Q: The target is large ribosomal subunit protein uL24 from Caulobacter vibrioides.

Target sequence: MAAKIKKGDRVVVLAGKDKGKQGSVLQVLPKDNRVVVEGVNMVSRHTKPTQADPQGGIKNKEAALHVSNVAVVDSNGKPTRVGFKIEGDKKVRVAKTTGEVING

Starting nanobody, numbered sequentially: QVQLQESGGGLVQAGGSLRLSCAASGTIYKIAIMGWYRQAPGKEREFVATIPSDGTTYYADSVKGRFTISRDNAKNTVYLQMNSLKPEDTAVYYCAVWVLLEPGRLNYKLYWGQGTQVTVSS

The two are predicted to dock like this:
Amino acid sequence: MAAKIKKGDRVVVLAGKDKGKQGSVLQVLPKDNRVVVEGVNMVSRHTKPTQADPQGGIKNKEAALHVSNVAVVDSNGKPTRVGFKIEGDKKVRVAKTTGEVING
Amino acid sequence: QVQLQESGGGLVQAGGSLRLSCAASGTIYKIAIMGWYRQAPGKEREFVATIPSDGTTYYADSVKGRFTISRDNAKNTVYLQMNSLKPEDTAVYYCAVWVLLEPGRLNYKLYWGQGTQVTVSS
Repeated sequence: MAAKIKKGDRVVVLAGKDKGKQGSVLQVLPKDNRVVVEGVNMVSRHTKPTQADPQGGIKNKEAALHVSNVAVVDSNGKPTRVGFKIEGDKKVRVAKTTGEVING
Repeated sequence: QVQLQESGGGLVQAGGSLRLSCAASGTIYKIAIMGWYRQAPGKEREFVATIPSDGTTYYADSVKGRFTISRDNAKNTVYLQMNSLKPEDTAVYYCAVWVLLEPGRLNYKLYWGQGTQVTVSS
């Protein structure tokens, strides 16, 4: 399950304070089995001024969450398990609920 | 190839109500998810509500119980009914849609509306 989620996937949160929220995967942290999902697990961080952000200040950012707490969503917005199939000479991920190719 | 037309914003006093609408048009196989985001001056864009095609609704905690999202799949239109408005709801509200352009693939394209101003005075 863990290696089946990639940057750009649409996922839904399965548990916790954000249960039911959906968003795009912004980052995968494979060593930690965690992902960062747009709009999910928001935390406030105090940032110092930098050349790229000279104002700095308090910023709200997505913190990572464990992959067991998310699932890829199918075209109906429902959580799905991820399978694989061969398409041409490539192995592609598919939504098991609908057979749709994920991010292909 | 996909255009979003937002409407329904404006100036309202605290405690009042507004209803936002956003209609999607263009070459569309399926709109999997529709939603609303907002951006107040000096703040980052934040999630307000989403509604997948199955009709399940999701809300930010700050708007639960006050805002209601709905969609009309026949018209490719999403709505946000905003009740009990507060000055802190003042923001530009953006419609967002995740579109599938072809069957058989989950290659979502995200489209944003131009934004509609909501101003809540005390």

A: None of these binders has been made or tested, so every structure and outcome here is a prediction.

Q: The first step is S53T, in the binder's CDR2, where serine hydrogen-bonds to the backbone of target N76. What happens?

A: The score is essentially unchanged, so the starting design remains the current lead. Threonine rests against N76 without that bond, and binder F47 loses touch with target K21. Neither contact seems essential here.

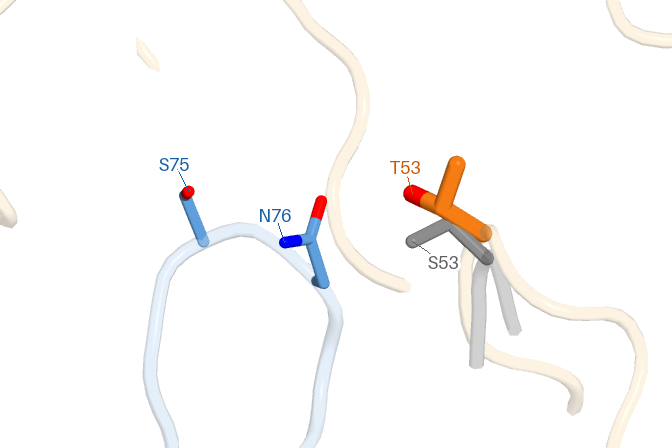
Binder S53T beside target S75 and N76, with the old side chain gray, the new one orange and target residues blue. The close-ups each come from a single predicted structure, whose polar contacts are dashed; the description keeps to bonds found in a majority of the models.

Q: What about S53N, replacing the same serine with a longer polar side chain?

A: This is also computed to be neutral and is not kept. Asparagine likewise trades the hydrogen bond for simple contact with target N76, suggesting some tolerance for modest polar residues.

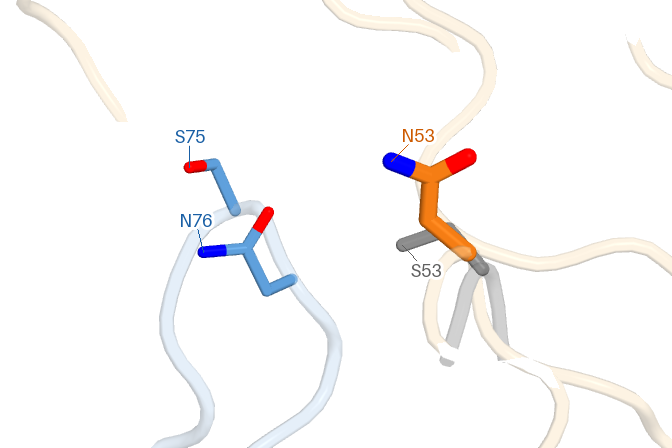
Binder S53N near target S75 and N76.

Q: Next, S53D comes with L106F. In CDR3, L106 nestles against target D74, S75, E100 and I102, while its backbone hydrogen-bonds to those of V101 and N103.

A: The pair is far inferior by the score, with no reliable binding pose predicted. A rigid ring may not fit the leucine's niche, but the new charge at 53 could also be responsible.

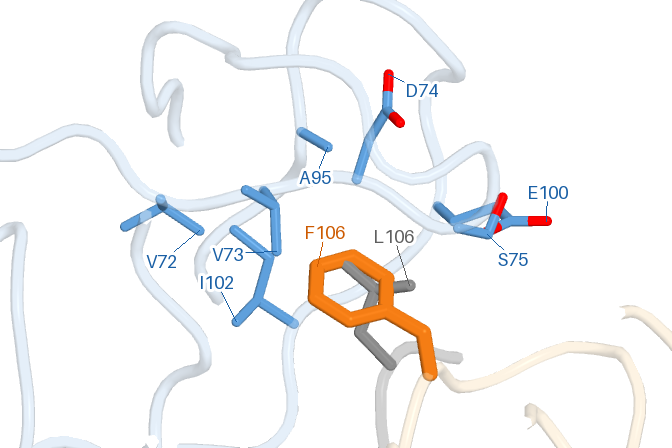
Binder L106F among target V72, V73, D74, S75, A95, E100 and I102.

Q: How do D54Y and Y58I fare together? In CDR2, D54 touches target K78 and Y58 lies against target G20.

A: They leave the score about level and are set aside. Y54 still meets K78, while I58 contacts target K21, which binder F47 no longer reaches. Apparently an acid facing that K78 lysine is not required.

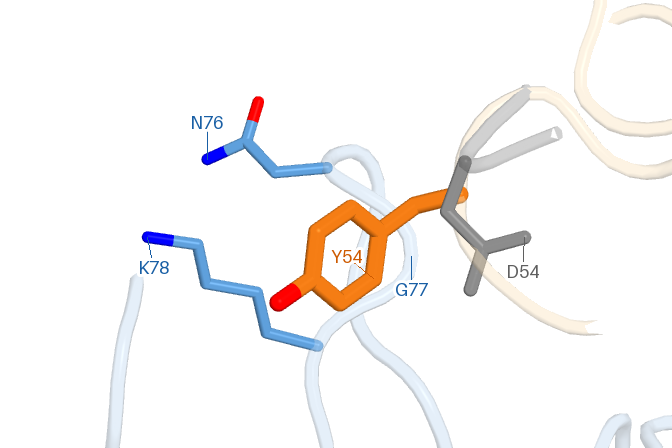
Binder D54Y near target N76, G77 and K78, with the old binder overlaid on the new pose.

Q: R105 in CDR3 forms a salt bridge with target E87. What does R105K do?

A: It is computed to be unfavorable, and the pose becomes uncertain. Lysine keeps the charge, so arginine's longer reach and its ability to donate several hydrogen bonds probably matter.

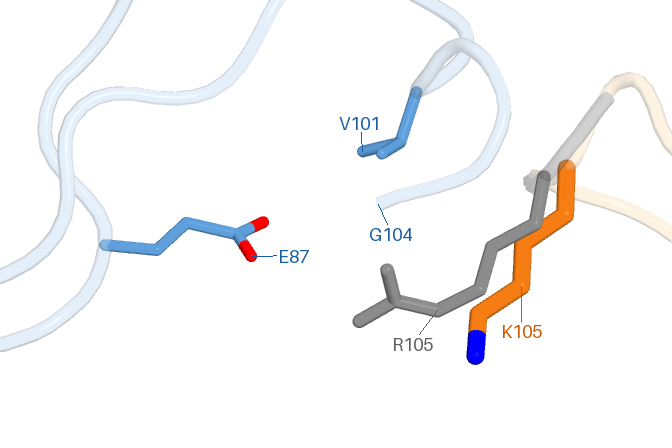
Binder R105K with target E87, V101 and G104.

Q: Now D54G joins N107R. D54 contacts target K78, while N107 in CDR3 touches target N103 and hydrogen-bonds to the backbone of target G104.

A: This variant is superior by the score and becomes the current lead. G54 makes a backbone-to-backbone hydrogen bond with target N76, as binder S53 loses its bond to that backbone. R107 keeps only the N103 contact. Glycine's flexibility may let the loop settle closer, though either mutation could supply the gain.

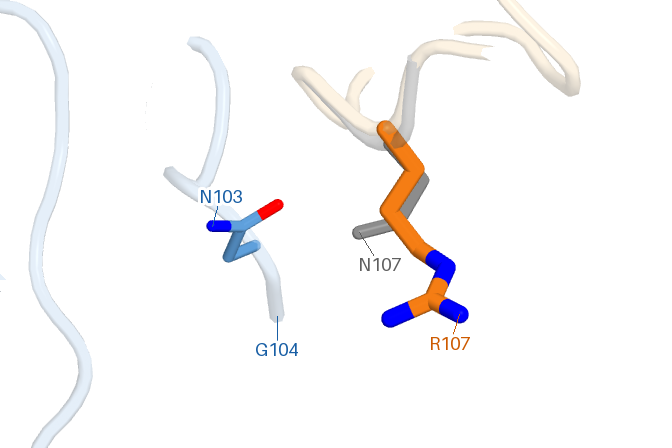
Binder N107R beside target N103 and G104.

Q: And S53G with Y108F? S53 now hydrogen-bonds to target N76 in a different way, and Y108 in CDR3 lies against target R10 and hydrogen-bonds to the backbone of target D74.

A: The computed effect is negligible, so the current lead stands. G53 bonds to N76 backbone to backbone, and F108 keeps the R10 contact without the D74 bond. The ring may matter more than its hydroxyl, unless the two mutations offset each other.

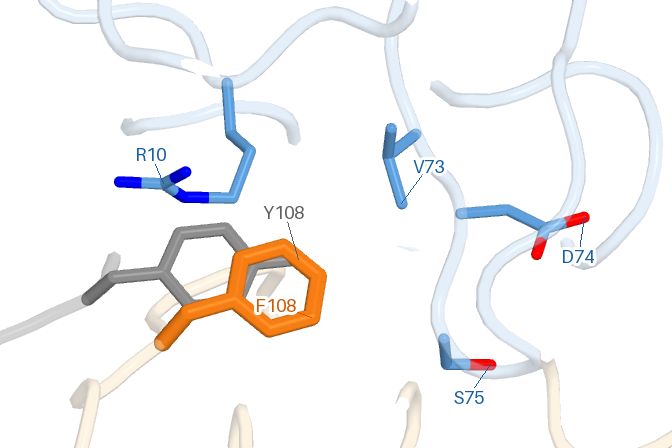
Binder Y108F with target R10, V73, D74 and S75.

Q: The next step combines A32P and P52L. A32 in CDR1 only grazes target S75, and P52 in CDR2 sits against target G77.

A: Together they are computed to be favorable, and both carry forward. P32 presses against S75, and L52 reaches target P79 as well as G77. Binder I33 gains contact with target V73, and binder T50 hydrogen-bonds to target Q22 and the G20 backbone. Proline may stiffen CDR1 while leucine covers more surface, but their shares cannot be separated.

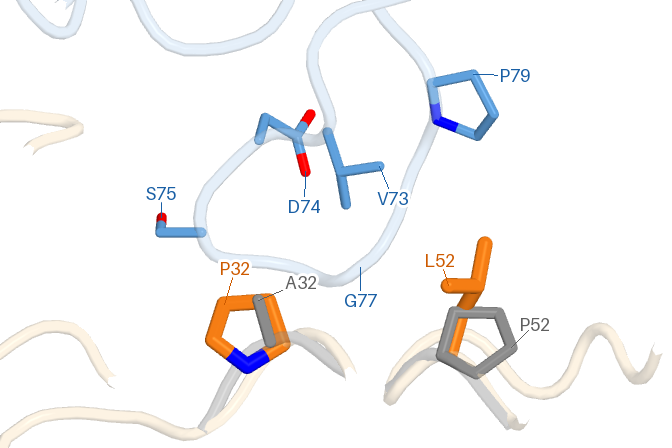
Binder A32P and P52L near target V73, D74, S75, G77 and P79, with the old binder overlaid on the new pose.

Q: What about L106D with Y108R? L106 occupies its niche by target I102, and Y108 lies against target R10 while bonding to the V73 and D74 backbones.

A: The result is heavily unfavorable in the computation, and no trustworthy pose emerges. Either mutation could create repulsion: aspartate would sit near target D74 and E100, and arginine beside target R10.

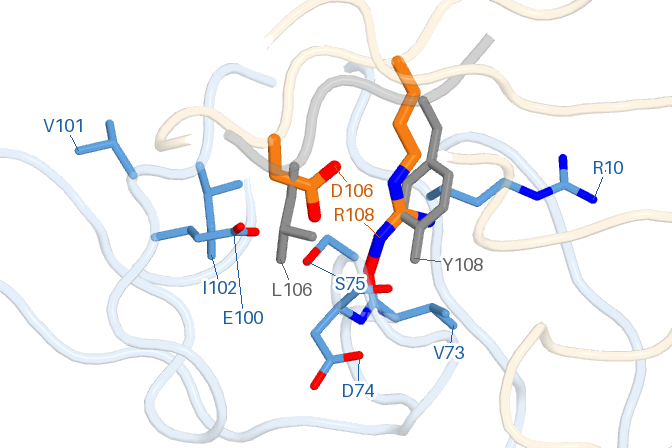
Binder L106D and Y108R amid target R10, V73, D74, S75, E100, V101 and I102.

Q: S53 now hydrogen-bonds to the backbones of target N76 and G77. How does S53H compare?

A: By the score it is inferior. Histidine only brushes N76, and the contacts recently gained by binder I33 and T50 disappear. Since threonine and asparagine were tolerated earlier, the ring's bulk may be the trouble, or this lead may depend more on serine.

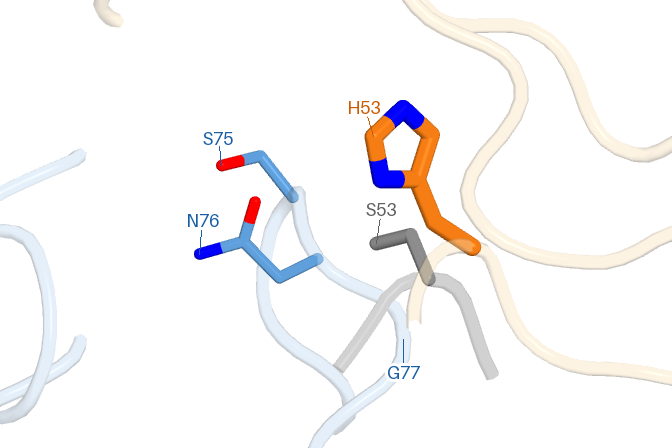
Binder S53H beside target S75, N76 and G77.

Q: Then L52Q is paired with L106F, replacing the leucine against target G77 and P79 and the one beside target I102.

A: This is computed to be strongly unfavorable, with no dependable pose. Phenylalanine at 106 has now appeared in two such variants, which makes it suspect, although polar glutamine may also suit the nonpolar contact at 52 poorly.

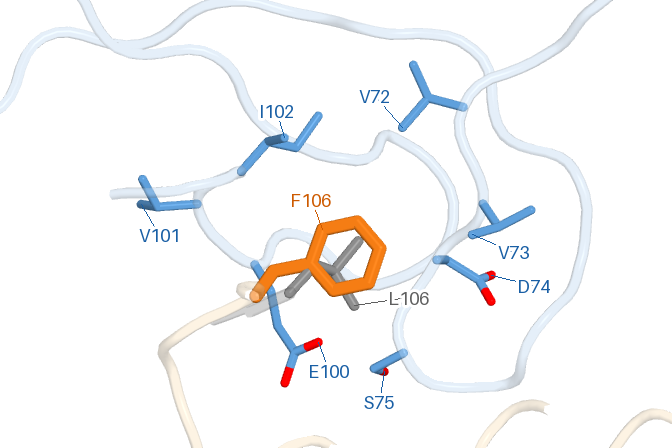
Binder L106F among target V72, V73, D74, S75, E100, V101 and I102.

Q: What does L52I do alone at that contact with target G77 and P79?

A: It is inferior to the current lead by the score. Isoleucine keeps G77 but meets target K78 instead of P79. Binder I33 loses target V73, and binder T50 loses both hydrogen bonds. The two side chains are similarly hydrophobic, so branching closer to the backbone probably spoils the fit.

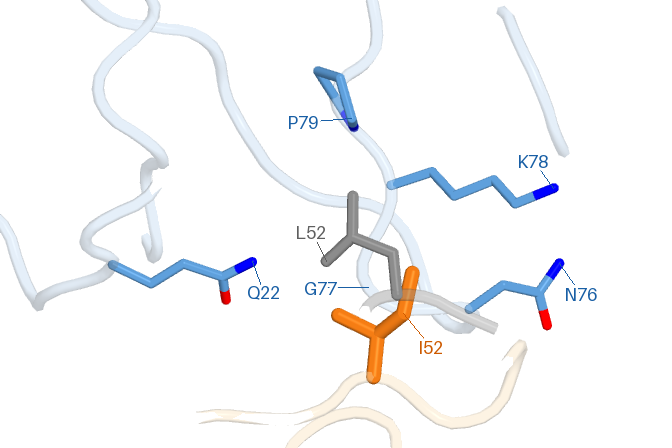
Binder L52I with target Q22, N76, G77, K78 and P79.

Q: P32A and R107N restore two starting residues. P32 rests on target S75, while R107 now only skims target N103 and G104. What follows?

A: The variant is far inferior by the score, and its placement is unreliable. Proline may be needed to shape CDR1 alongside L52, though a contribution from R107 cannot be excluded.

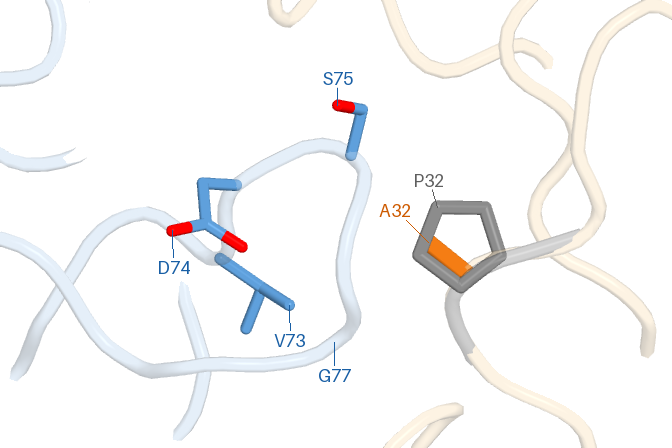
Binder P32A near target V73, D74, S75 and G77, with the variant overlaid on the earlier design's pose.

Q: K109 in CDR3 has no consistent contact with the target. What comes of K109S?

A: It is computed to be highly favorable and gives the new current lead. Serine makes no lasting contact either, but CDR2 shifts: L52 meets target V12, G54 adds a backbone bond with target G77, and T56 touches target G20. Binder F47 loses target K21, and binder T50 loses its hydrogen bonds. Local contacts do not explain the gain; an altered CDR3 shape or less positive charge near a lysine-rich target might.

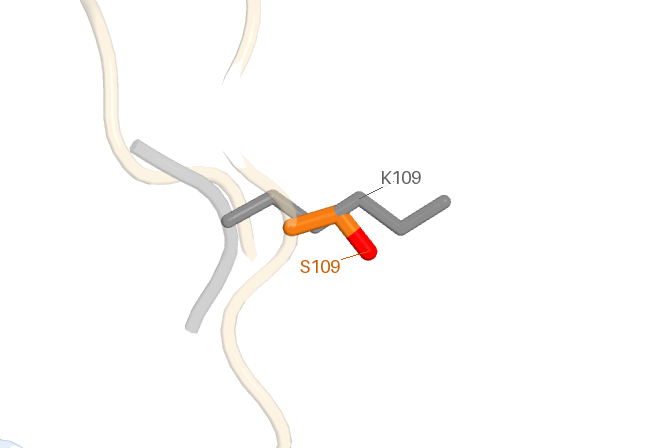
Binder K109S, with no target residue close enough to be drawn.

Q: Y29 in CDR1 makes only a glancing contact with target E100. How does Y29N do?

A: By the score it is inferior by a wide margin. Asparagine has no stable target contact, and although binder L106 regains target E100, the new contacts of binder L52, G54 and T56 vanish. So faint an original contact hardly explains this; the tyrosine may support the binder's loops.

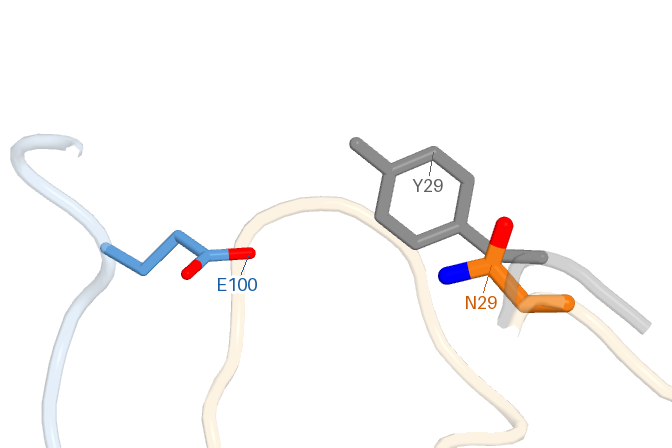
Binder Y29N near target E100.

Q: What about P32L with L106I? P32 sits against target S75, and L106 contacts target D74, S75 and I102, with its backbone bonded to V101 and N103.

A: The combination is computed to be very unfavorable, leaving no credible pose. Both sites stay hydrophobic, which points to shape: the loss of proline's constraint, isoleucine's different branching, or both.

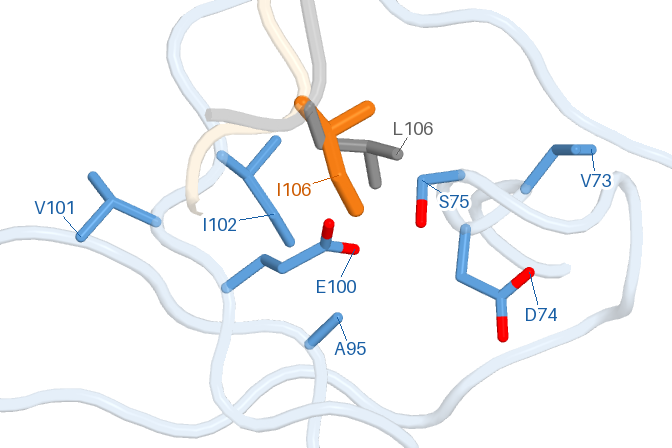
Binder L106I among target V73, D74, S75, A95, E100, V101 and I102.

Q: And P32A with S53N? These replace the proline against target S75 and the serine bonded to the backbones of target N76 and G77.

A: This variant is far inferior by the score. A32 only grazes S75, and N53 scarcely reaches N76. Binder K30 gains a hydrogen bond to S75 and binder L106 touches target E100, but binder I33 loses target V73, L52 loses target V12, and G54 loses its N76 bond. S53N was neutral in the starting design, which casts suspicion on removing proline, though the background has since changed.

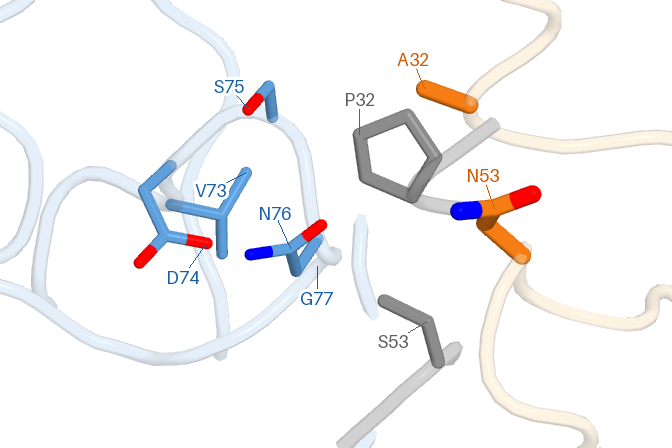
Binder S53N and P32A with target V73, D74, S75, N76 and G77.

Q: Which design is best overall?

A: The current lead, carrying A32P, P52L, D54G, N107R and K109S. It is far superior to the start by the score, and its interface is predicted with confidence.

Final sequence: QVQLQESGGGLVQAGGSLRLSCAASGTIYKIPIMGWYRQAPGKEREFVATILSGGTTYYADSVKGRFTISRDNAKNTVYLQMNSLKPEDTAVYYCAVWVLLEPGRLRYSLYWGQGTQVTVSS

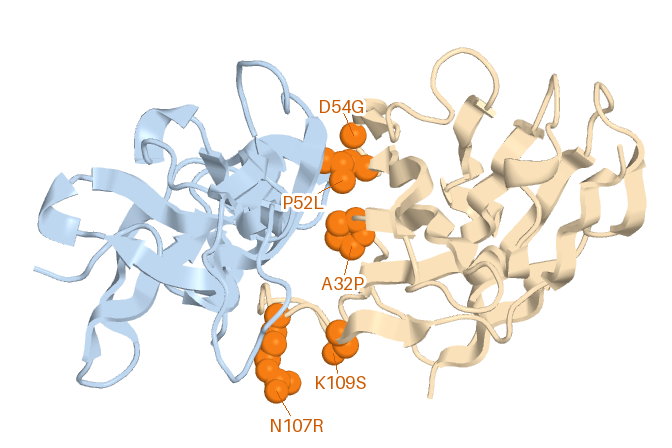
The whole final complex, with the target pale blue, the binder pale orange and side chains that differ from the start as orange spheres.

Q: What does this target want from a binder?

A: In CDR3, the predictions favor backbone pairing of binder G104 and L106 with target V101 and N103, leucine at 106 against target D74, S75 and I102, and arginine at 105 for target E87. Aromatic rings at binder 98 and 108 meet target R10, and the hydroxyl at 108 may be optional.

Around target S75 to G77, they favor a close fit: proline at binder 32, leucine at 52, a small residue such as serine at 53, and glycine at 54, with CDR2 hydrogen-bonding to the target's backbone. Binder K30, I33 and L100 add contacts, and Y58 covers target D18, G20 and K21. Tyrosine at binder 29 and serine at 109 are preferred despite little or no direct contact.

Taken singly, the mutations to avoid are Y29N, L52I, S53H and R105K. Every variant that replaces P32 or L106 is also strongly disfavored, though each carries a second mutation. Even chemically similar replacements can be costly against this surface in the predictions.